Side-chain swaps in a nanobody against mycothiol acetyltransferase

The target is mycothiol acetyltransferase from Cyanobacteriota: MIDCSRIQFDEDKSKIDLLQLRELFNLTAFWAIDRRLEDLETAIDHSDPVVTVWNERQLIGFARATSDGIYRATIWDVIVHPDYQGAGLGRKLVETVLAHPRMNRVERVYLMTTNQQQFYQRIGFQNNAMTTMVLFNRYPEEFSYPAIEVKKKRSL

The starting nanobody binder, numbered sequentially along its chain: EVQLVESGGGLVQPGGSLTLSCAASGFTFSTYAMAWYRQAPGKKRELVAGVTTSGKTRYMDSVKGRFTISRDNAKNSVYLQMNSLRAEDTAVYYCAAADRYDYTNMYWGQGTLVTVSS

Predicted starting complex, target first:
Amino acid sequence: MIDCSRIQFDEDKSKIDLLQLRELFNLTAFWAIDRRLEDLETAIDHSDPVVTVWNERQLIGFARATSDGIYRATIWDVIVHPDYQGAGLGRKLVETVLAHPRMNRVERVYLMTTNQQQFYQRIGFQNNAMTTMVLFNRYPEEFSYPAIEVKKKRSL
Amino acid sequence: EVQLVESGGGLVQPGGSLTLSCAASGFTFSTYAMAWYRQAPGKKRELVAGVTTSGKTRYMDSVKGRFTISRDNAKNSVYLQMNSLRAEDTAVYYCAAADRYDYTNMYWGQGTLVTVSS
């Protein structure tokens, strides 16, 4: 039985325990096992909002978004700890992200899912058929694009 | 109704081998990543091995070279071949199914006990 009476949602990135976050990823996202703490920190630094879910001191949920605040945002890494799944926390987590000031006026909010289309449809998402392209990069030395020297724009 | 049913657990001596099987029903198996987790008494549940929809595999460090995960989409089944078993491999082993991008809902089996003892 899931005890939800002490569950707290938090939007303060400074409270995130990166070791617990990596443990949560390792428990759920097995293709992303043992992410480097430095990389997690970088991803969080460039994400707004970042929402965490806590049972007292235990991190049990996470989501992050990348957002320009106006036109486009994407939600990434929506996680609920396995022992707490099935209790509506996933929906509340996504709704908390969507209600955040960085998200709630954005023209289009995106996410990716392979199998959870109905879950997100109940929140208000629609399928976005076949308009997305992806380029795979594995490591910096394996990039398919050559380095490009970026020149300053001249004022017109 | 979604079901994941593990089998193949049992008692085995150190250095022995076991094959765990997980039969899945009630969902589109080929679109889920599949994994084996384990939980020893007094310990947290931990990932043992996973296999993506494209067949890429991952293993926790302590089982690399000893355990092999595989999937058979035609039989809706995932397997864990466990070789060179050690006492620290003693645990309840769980089959799990997960979405590649969304970790809000996973499917879990009931678990099968593996005991490695002299």

All structures and binding outcomes here are computed predictions, not measurements.

Problem: The binder's Tyr32 rests on target Asn115 and its Thr52 on target Trp31. Its Asp102 meets target Gln116 and Tyr120, and its Asn105 only grazes the target. Does Tyr32Phe/Thr52Asp/Asp102Arg/Asn105Ser raise, lower or preserve binding?

Solution: It lowers predicted binding, and no reliable bound structure emerges. The two charge changes are plausible causes, but neither is isolated.

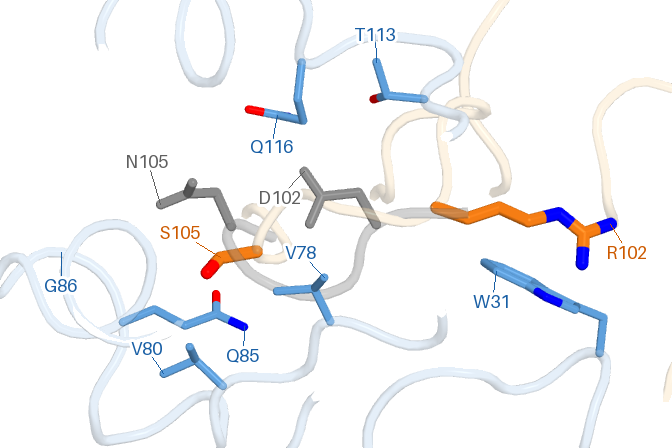
Asp102Arg/Asn105Ser overlaid on the earlier pose near target Trp31, Gln85 and Gln116, with old side chains gray, new ones orange and target residues blue. Throughout, dashed lines are the polar contacts of just the one model drawn; the text goes by what most predictions agree on, which may be fewer bonds.

Problem: The binder's Asp102 hydrogen-bonds to target Tyr120. Is binding gained or reduced with Asp102Pro alone?

Solution: Reduced, in the prediction, with the binder's placement uncertain. Proline cannot keep that bond and may bend this loop unfavorably.

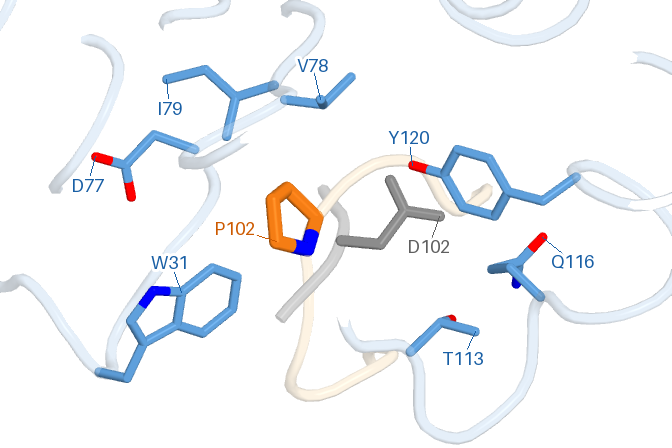
Asp102Pro near target Asp77, Gln116 and Tyr120.

Problem: The binder's Gly50 brushes target Phe30. Does Gly50Ser affect how it binds?

Solution: It seems to: modelled binding weakens, and no clear pose is found. There may be little room for a side chain here.

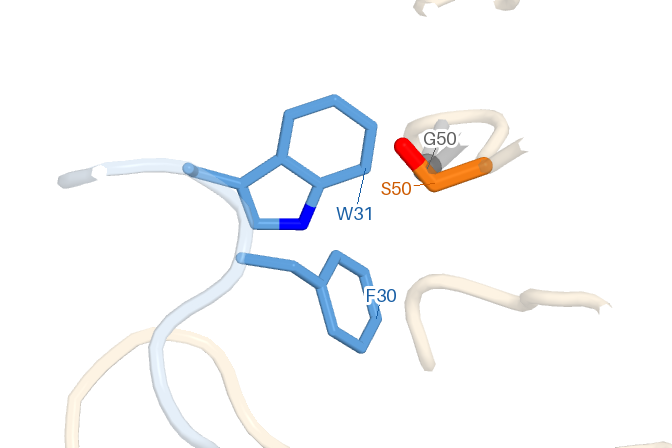
Gly50Ser beside target Phe30 and Trp31.

Problem: The binder's Gly50 lies near target Phe30, its Tyr101 on target Met112 and Thr113, and its Met106 on target Thr28 and Gln85. Its Tyr103 spans target Thr28, Ala29, Trp31, Val78 and Ile79. Gly50Ala/Tyr101Thr/Tyr103Ile/Met106Val would impair recognition. True?

Solution: True, predicted recognition is impaired, leaving no dependable pose. Three shorter, branched side chains may fit poorly, or filling position 50 may again be costly.

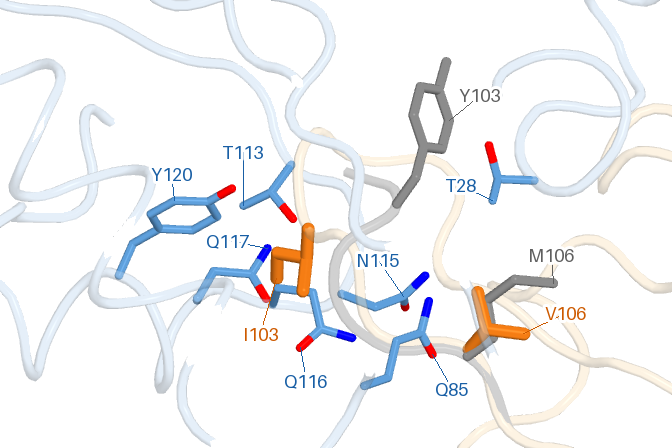
Tyr103Ile/Met106Val overlaid on the earlier pose near target Thr28, Gln85 and Gln116.

Problem: The binder's Lys56 has no steady partner, while its Asp102 bonds to target Tyr120. Its Tyr103 pairs backbones with target Val78 and Val80, which its Thr104 also touches. Is Lys56Arg/Asp102Pro/Tyr103Ser/Thr104Pro expected to enhance or reduce affinity?

Solution: It is expected to enhance it, and this mutant replaces the start as the best design so far. Pro102 sits against target Phe25, Ala29 and Asp77, Ser103 keeps the backbone bond to target Val78, and Pro104 fits against target Val78, Val80 and Phe119. Arg56 skims target Glu141, and the binder's Asn105 gains a hydrogen bond to target Gln116. Since Asp102Pro alone loses ground, the loop swaps probably work together, setting a shape that suits this largely hydrophobic patch.

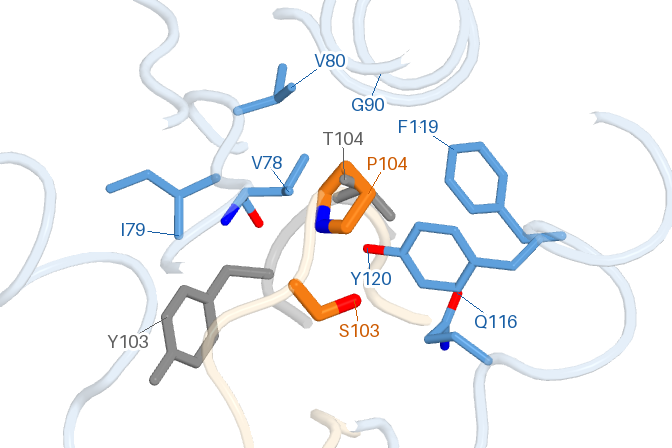
Tyr103Ser/Thr104Pro among target Val78, Val80 and Phe119.

Problem: The binder's Arg58 touches target Ile33, and its Arg100 backbone bonds to target Trp31. Its Ser103 and Pro104 both engage target Val78. Would you expect Arg58Trp/Arg100Lys/Ser103Asp/Pro104Ser to help engagement?

Solution: No, it is predicted to hinder engagement greatly, with no convincing complex. More polar residues at 103 and 104 may suit the hydrophobic patch poorly.

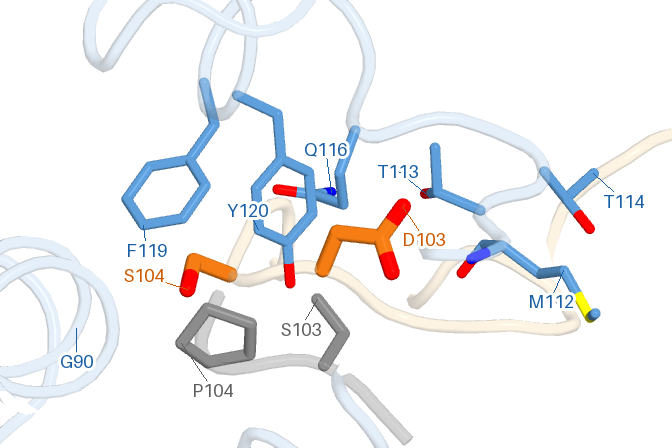
Ser103Asp/Pro104Ser overlaid on the earlier pose near target Gln116, Phe119 and Tyr120.

Problem: The binder's Thr31 backbone bonds to target Asn115, its Arg56 skims target Glu141, and its Ser103 and Pro104 hold target Val78. Does Thr31Ser/Arg56Lys/Ser103Tyr/Pro104Asp raise, lower or preserve binding?

Solution: It sharply lowers predicted binding, and the pose is unresolved. Two swaps restore starting residues; a likelier culprit is Asp104, which puts charge where proline meets nonpolar side chains.

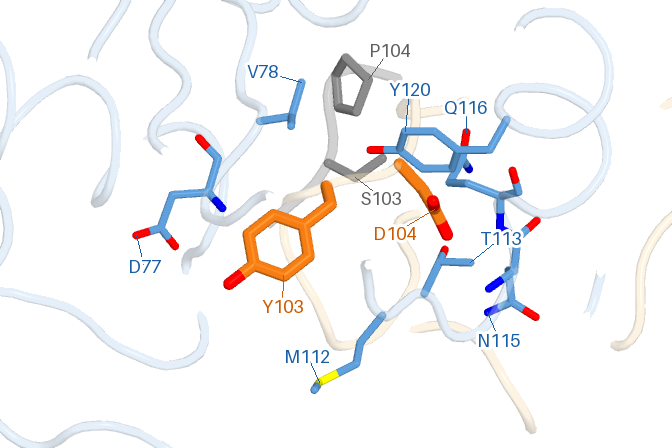
Ser103Tyr/Pro104Asp overlaid on the earlier pose near target Asp77, Val78 and Gln116.

Problem: The binder's Thr31, Thr52 and Met106 contact target Asn115, Trp31 and Gln85, respectively. Is binding gained or reduced with Thr31Asp/Thr52Ile/Met106Phe?

Solution: Reduced, as modelled. Ile52 still meets target Trp31 and Phe106 reaches target Thr28, but Asp31 loses the backbone bond to target Asn115. The binder's Pro104 also trades packing against target Val80 for a backbone bond to target Gln85. The losses may outweigh the gains.

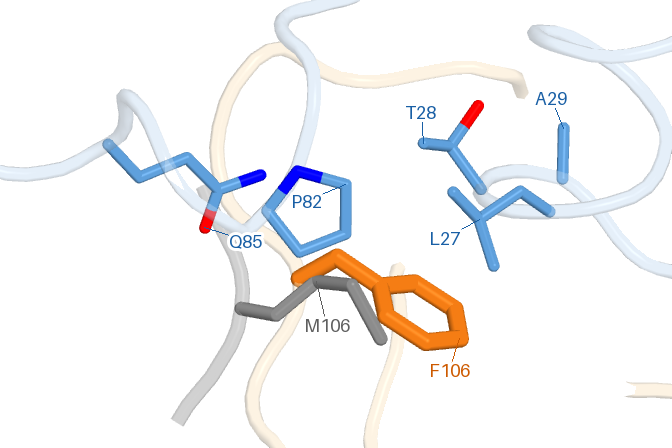
Met106Phe near target Thr28, Pro82 and Gln85.

Problem: The binder's Tyr32 leans on target Asn115, its Met34 grazes target Phe30, and its Pro102 meets target Phe25, Ala29 and Asp77. Does Tyr32Leu/Met34Ile/Pro102Lys affect binding?

Solution: It seems to: computed binding weakens severely, without a settled pose. Lysine could in principle pair with target Asp77, but proline's compact shape may matter more.

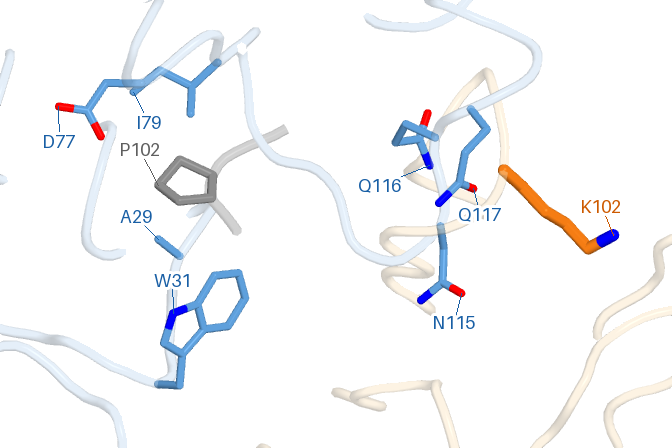
Pro102Lys overlaid on the earlier pose near target Ala29, Trp31 and Asp77.

Problem: The binder's Ala33 and Ala98 both touch target Phe30 and Trp31, and its Met106 lies on target Gln85. Ala33Pro/Ala98Val/Met106Phe would impair recognition. True?

Solution: Not true; predicted recognition improves, making this the best design so far. Pro33 and Val98 meet the same two rings, Phe106 covers target Thr28 and Gln85, and the binder's Arg45 gains a backbone hydrogen bond to target Asp83. Added nonpolar bulk probably tightens the fit. No single swap earns the credit, and Met106Phe also appears in a losing mutant.

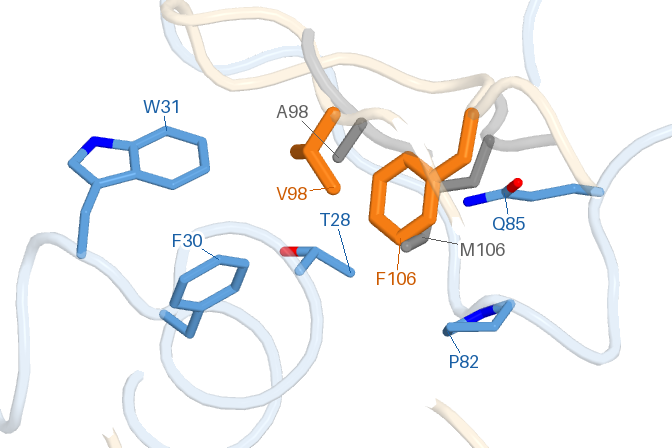
Ala98Val/Met106Phe near target Thr28, Phe30, Trp31 and Gln85.

Problem: The binder's Asp99 hydrogen-bonds to target Thr113, Thr114 and Asn115. Its residues 102 to 104 cover target Phe25, Asp77, Val78, Val80 and Phe119. Is Asp99Pro/Pro102Asp/Ser103Tyr/Pro104Asp expected to enhance or reduce affinity?

Solution: It is expected to reduce it greatly, and no trustworthy pose results. Replacing both prolines with aspartate probably loosens the loop and brings negative charge near target Asp77 and its hydrophobic neighbors.

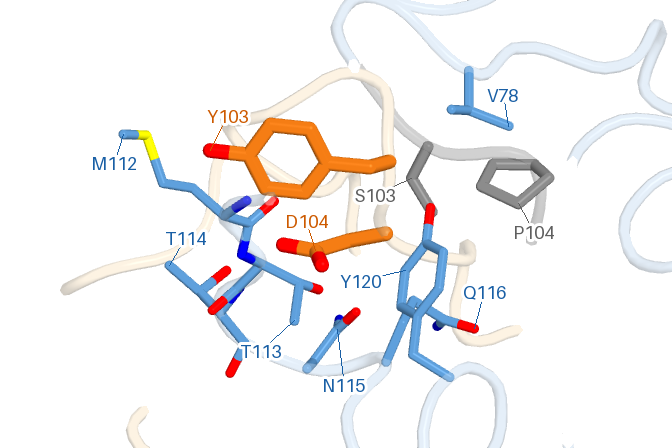
Ser103Tyr/Pro104Asp overlaid on the earlier pose near target Val78, Met112 and Gln116.

Problem: The binder's Pro33 rests on target Phe30 and Trp31, its Met34 and Val51 brush that Phe30, and its Asp99 bonds to target residues 113 to 115. Would you expect Pro33Tyr/Met34Leu/Val51Ile/Asp99Trp to help engagement?

Solution: No, predicted engagement is far poorer, with no clear docking. The large rings at 33 and 99 may overcrowd closely fitted sites.

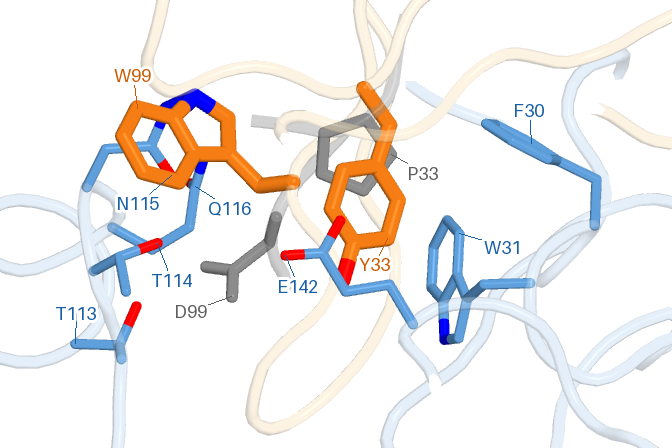
Pro33Tyr/Asp99Trp near target Phe30, Trp31 and Asn115.

Problem: The binder's Asp99 still bonds to target Thr113, Thr114 and Asn115. Does Asp99Pro alone raise, lower or preserve binding?

Solution: It raises predicted binding and is carried forward. Pro99 simply rests on target Asn115, without those hydrogen bonds. The binder's Lys44 gains contact with target Gln58, while its Tyr101 leaves target Thr113. These contacts do not explain the gain; a stiffer loop might. The earlier mutant containing Asp99Pro therefore probably suffers from its other swaps.

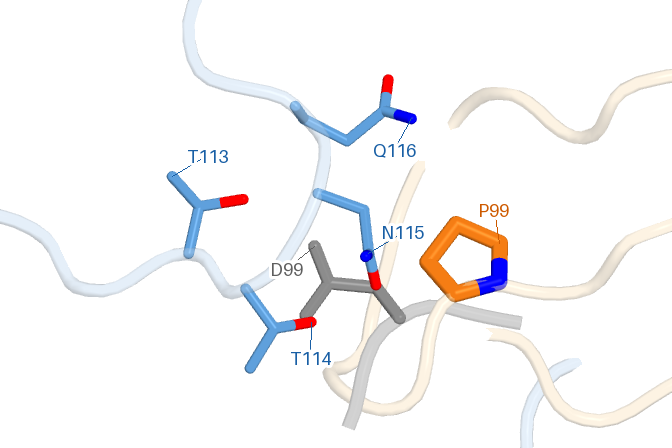
Asp99Pro beside target Thr113, Thr114 and Asn115.

Problem: The binder's Tyr32 and Pro99 touch target Asn115, and its Arg58 now meets target Phe30. Its Pro104 nestles among target Val78, Val80, Gly90 and Phe119. Is binding gained or reduced with Tyr32Ser/Arg58Leu/Pro99Asn/Pro104Met?

Solution: Much reduced, in the prediction, and the binder cannot be placed reliably. Losing two prolines may relax the loop, while serine offers less surface than tyrosine.

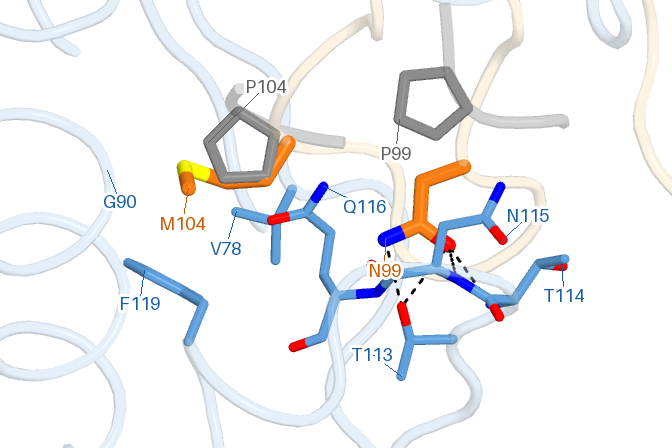
Pro99Asn/Pro104Met near target Val78, Asn115 and Phe119.

Problem: The binder's Thr52 lies against target Trp31. Does Thr52Ala affect binding?

Solution: It seems to: modelled binding weakens. Ala52 scarcely reaches target Trp31, and the lost packing apparently outweighs a new hydrogen bond from the binder's Lys44 to target Gln58.

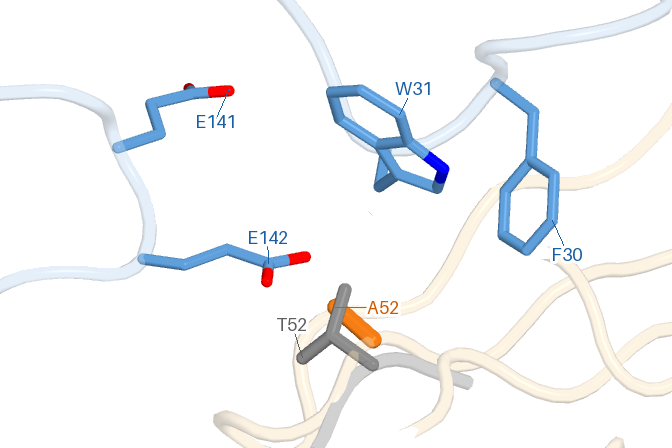
Thr52Ala near target Phe30, Trp31 and Glu142.

Problem: The binder's Thr52 contacts target Trp31, its Arg56 target Glu141, and its Pro104 the pocket around target Val78. Thr52Ser/Arg56Leu/Pro104Ile would impair recognition. True?

Solution: True, predicted recognition is badly impaired. Ser52 only grazes target Trp31, and Leu56 has no stable partner. Ile104 touches target Ile79, Val80 and Phe119 but gives up Val78 and Gly90. The binder's Tyr101 and Pro102 lose target Met112 and Asp77, respectively, suggesting a loop shift that new contacts elsewhere fail to offset.

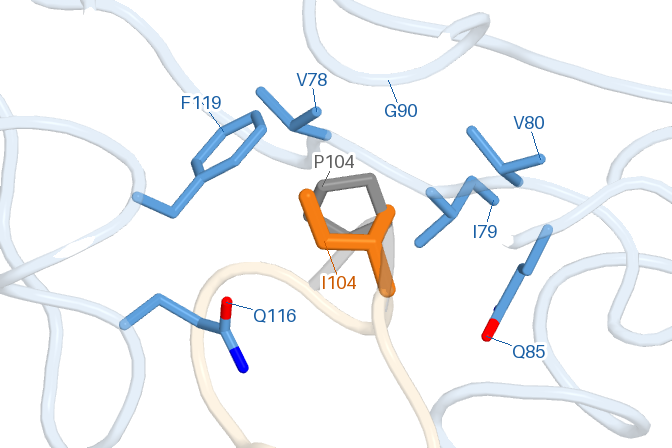
Pro104Ile among target Val78, Ile79, Val80 and Phe119.

The best design overall carries Ala33Pro/Lys56Arg/Ala98Val/Asp99Pro/Asp102Pro/Tyr103Ser/Thr104Pro/Met106Phe. It is predicted to bind far better than the start, with moderate confidence in its modelled interface.

Its sequence: EVQLVESGGGLVQPGGSLTLSCAASGFTFSTYPMAWYRQAPGKKRELVAGVTTSGRTRYMDSVKGRFTISRDNAKNSVYLQMNSLRAEDTAVYYCAAVPRYPSPNFYWGQGTLVTVSS

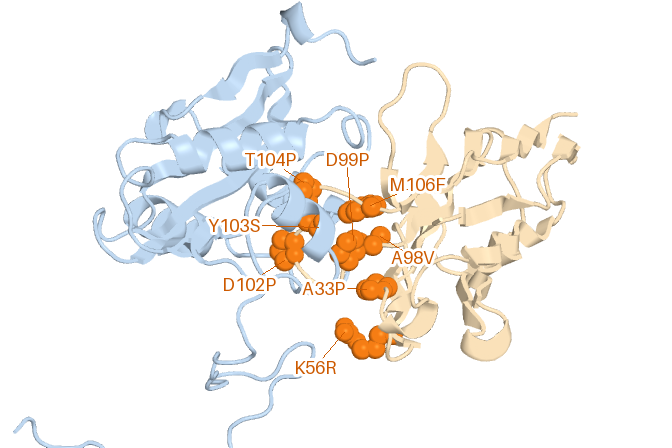
The whole final complex, with the target pale blue, the binder pale orange and side chains that differ from the start as orange spheres.

The predictions favor a proline-rich third binding loop (CDR3). Its Pro99 rests on target Asn115, Pro102 on target Asp77, and Pro104 among target Val78, Val80, Gly90 and Phe119, while a small Ser103 pairs backbones with target Val78. Only Pro99 is shown to help by itself. Nearby, polar Asn105 bonds to target Gln116, and aromatic Phe106 covers target Thr28 and Gln85.

Against target Phe30 and Trp31, the predictions favor modest binder side chains: proline at 33, valine at 98 and threonine at 52, with glycine left at 50. They disfavor shrinking residue 52 or introducing Pro102 without its companion swaps. Less certainly, since the evidence comes from combined swaps, they also disfavor large rings at 33 and 99, charge at 102 to 104 in the remodelled loop, and replacing Pro104.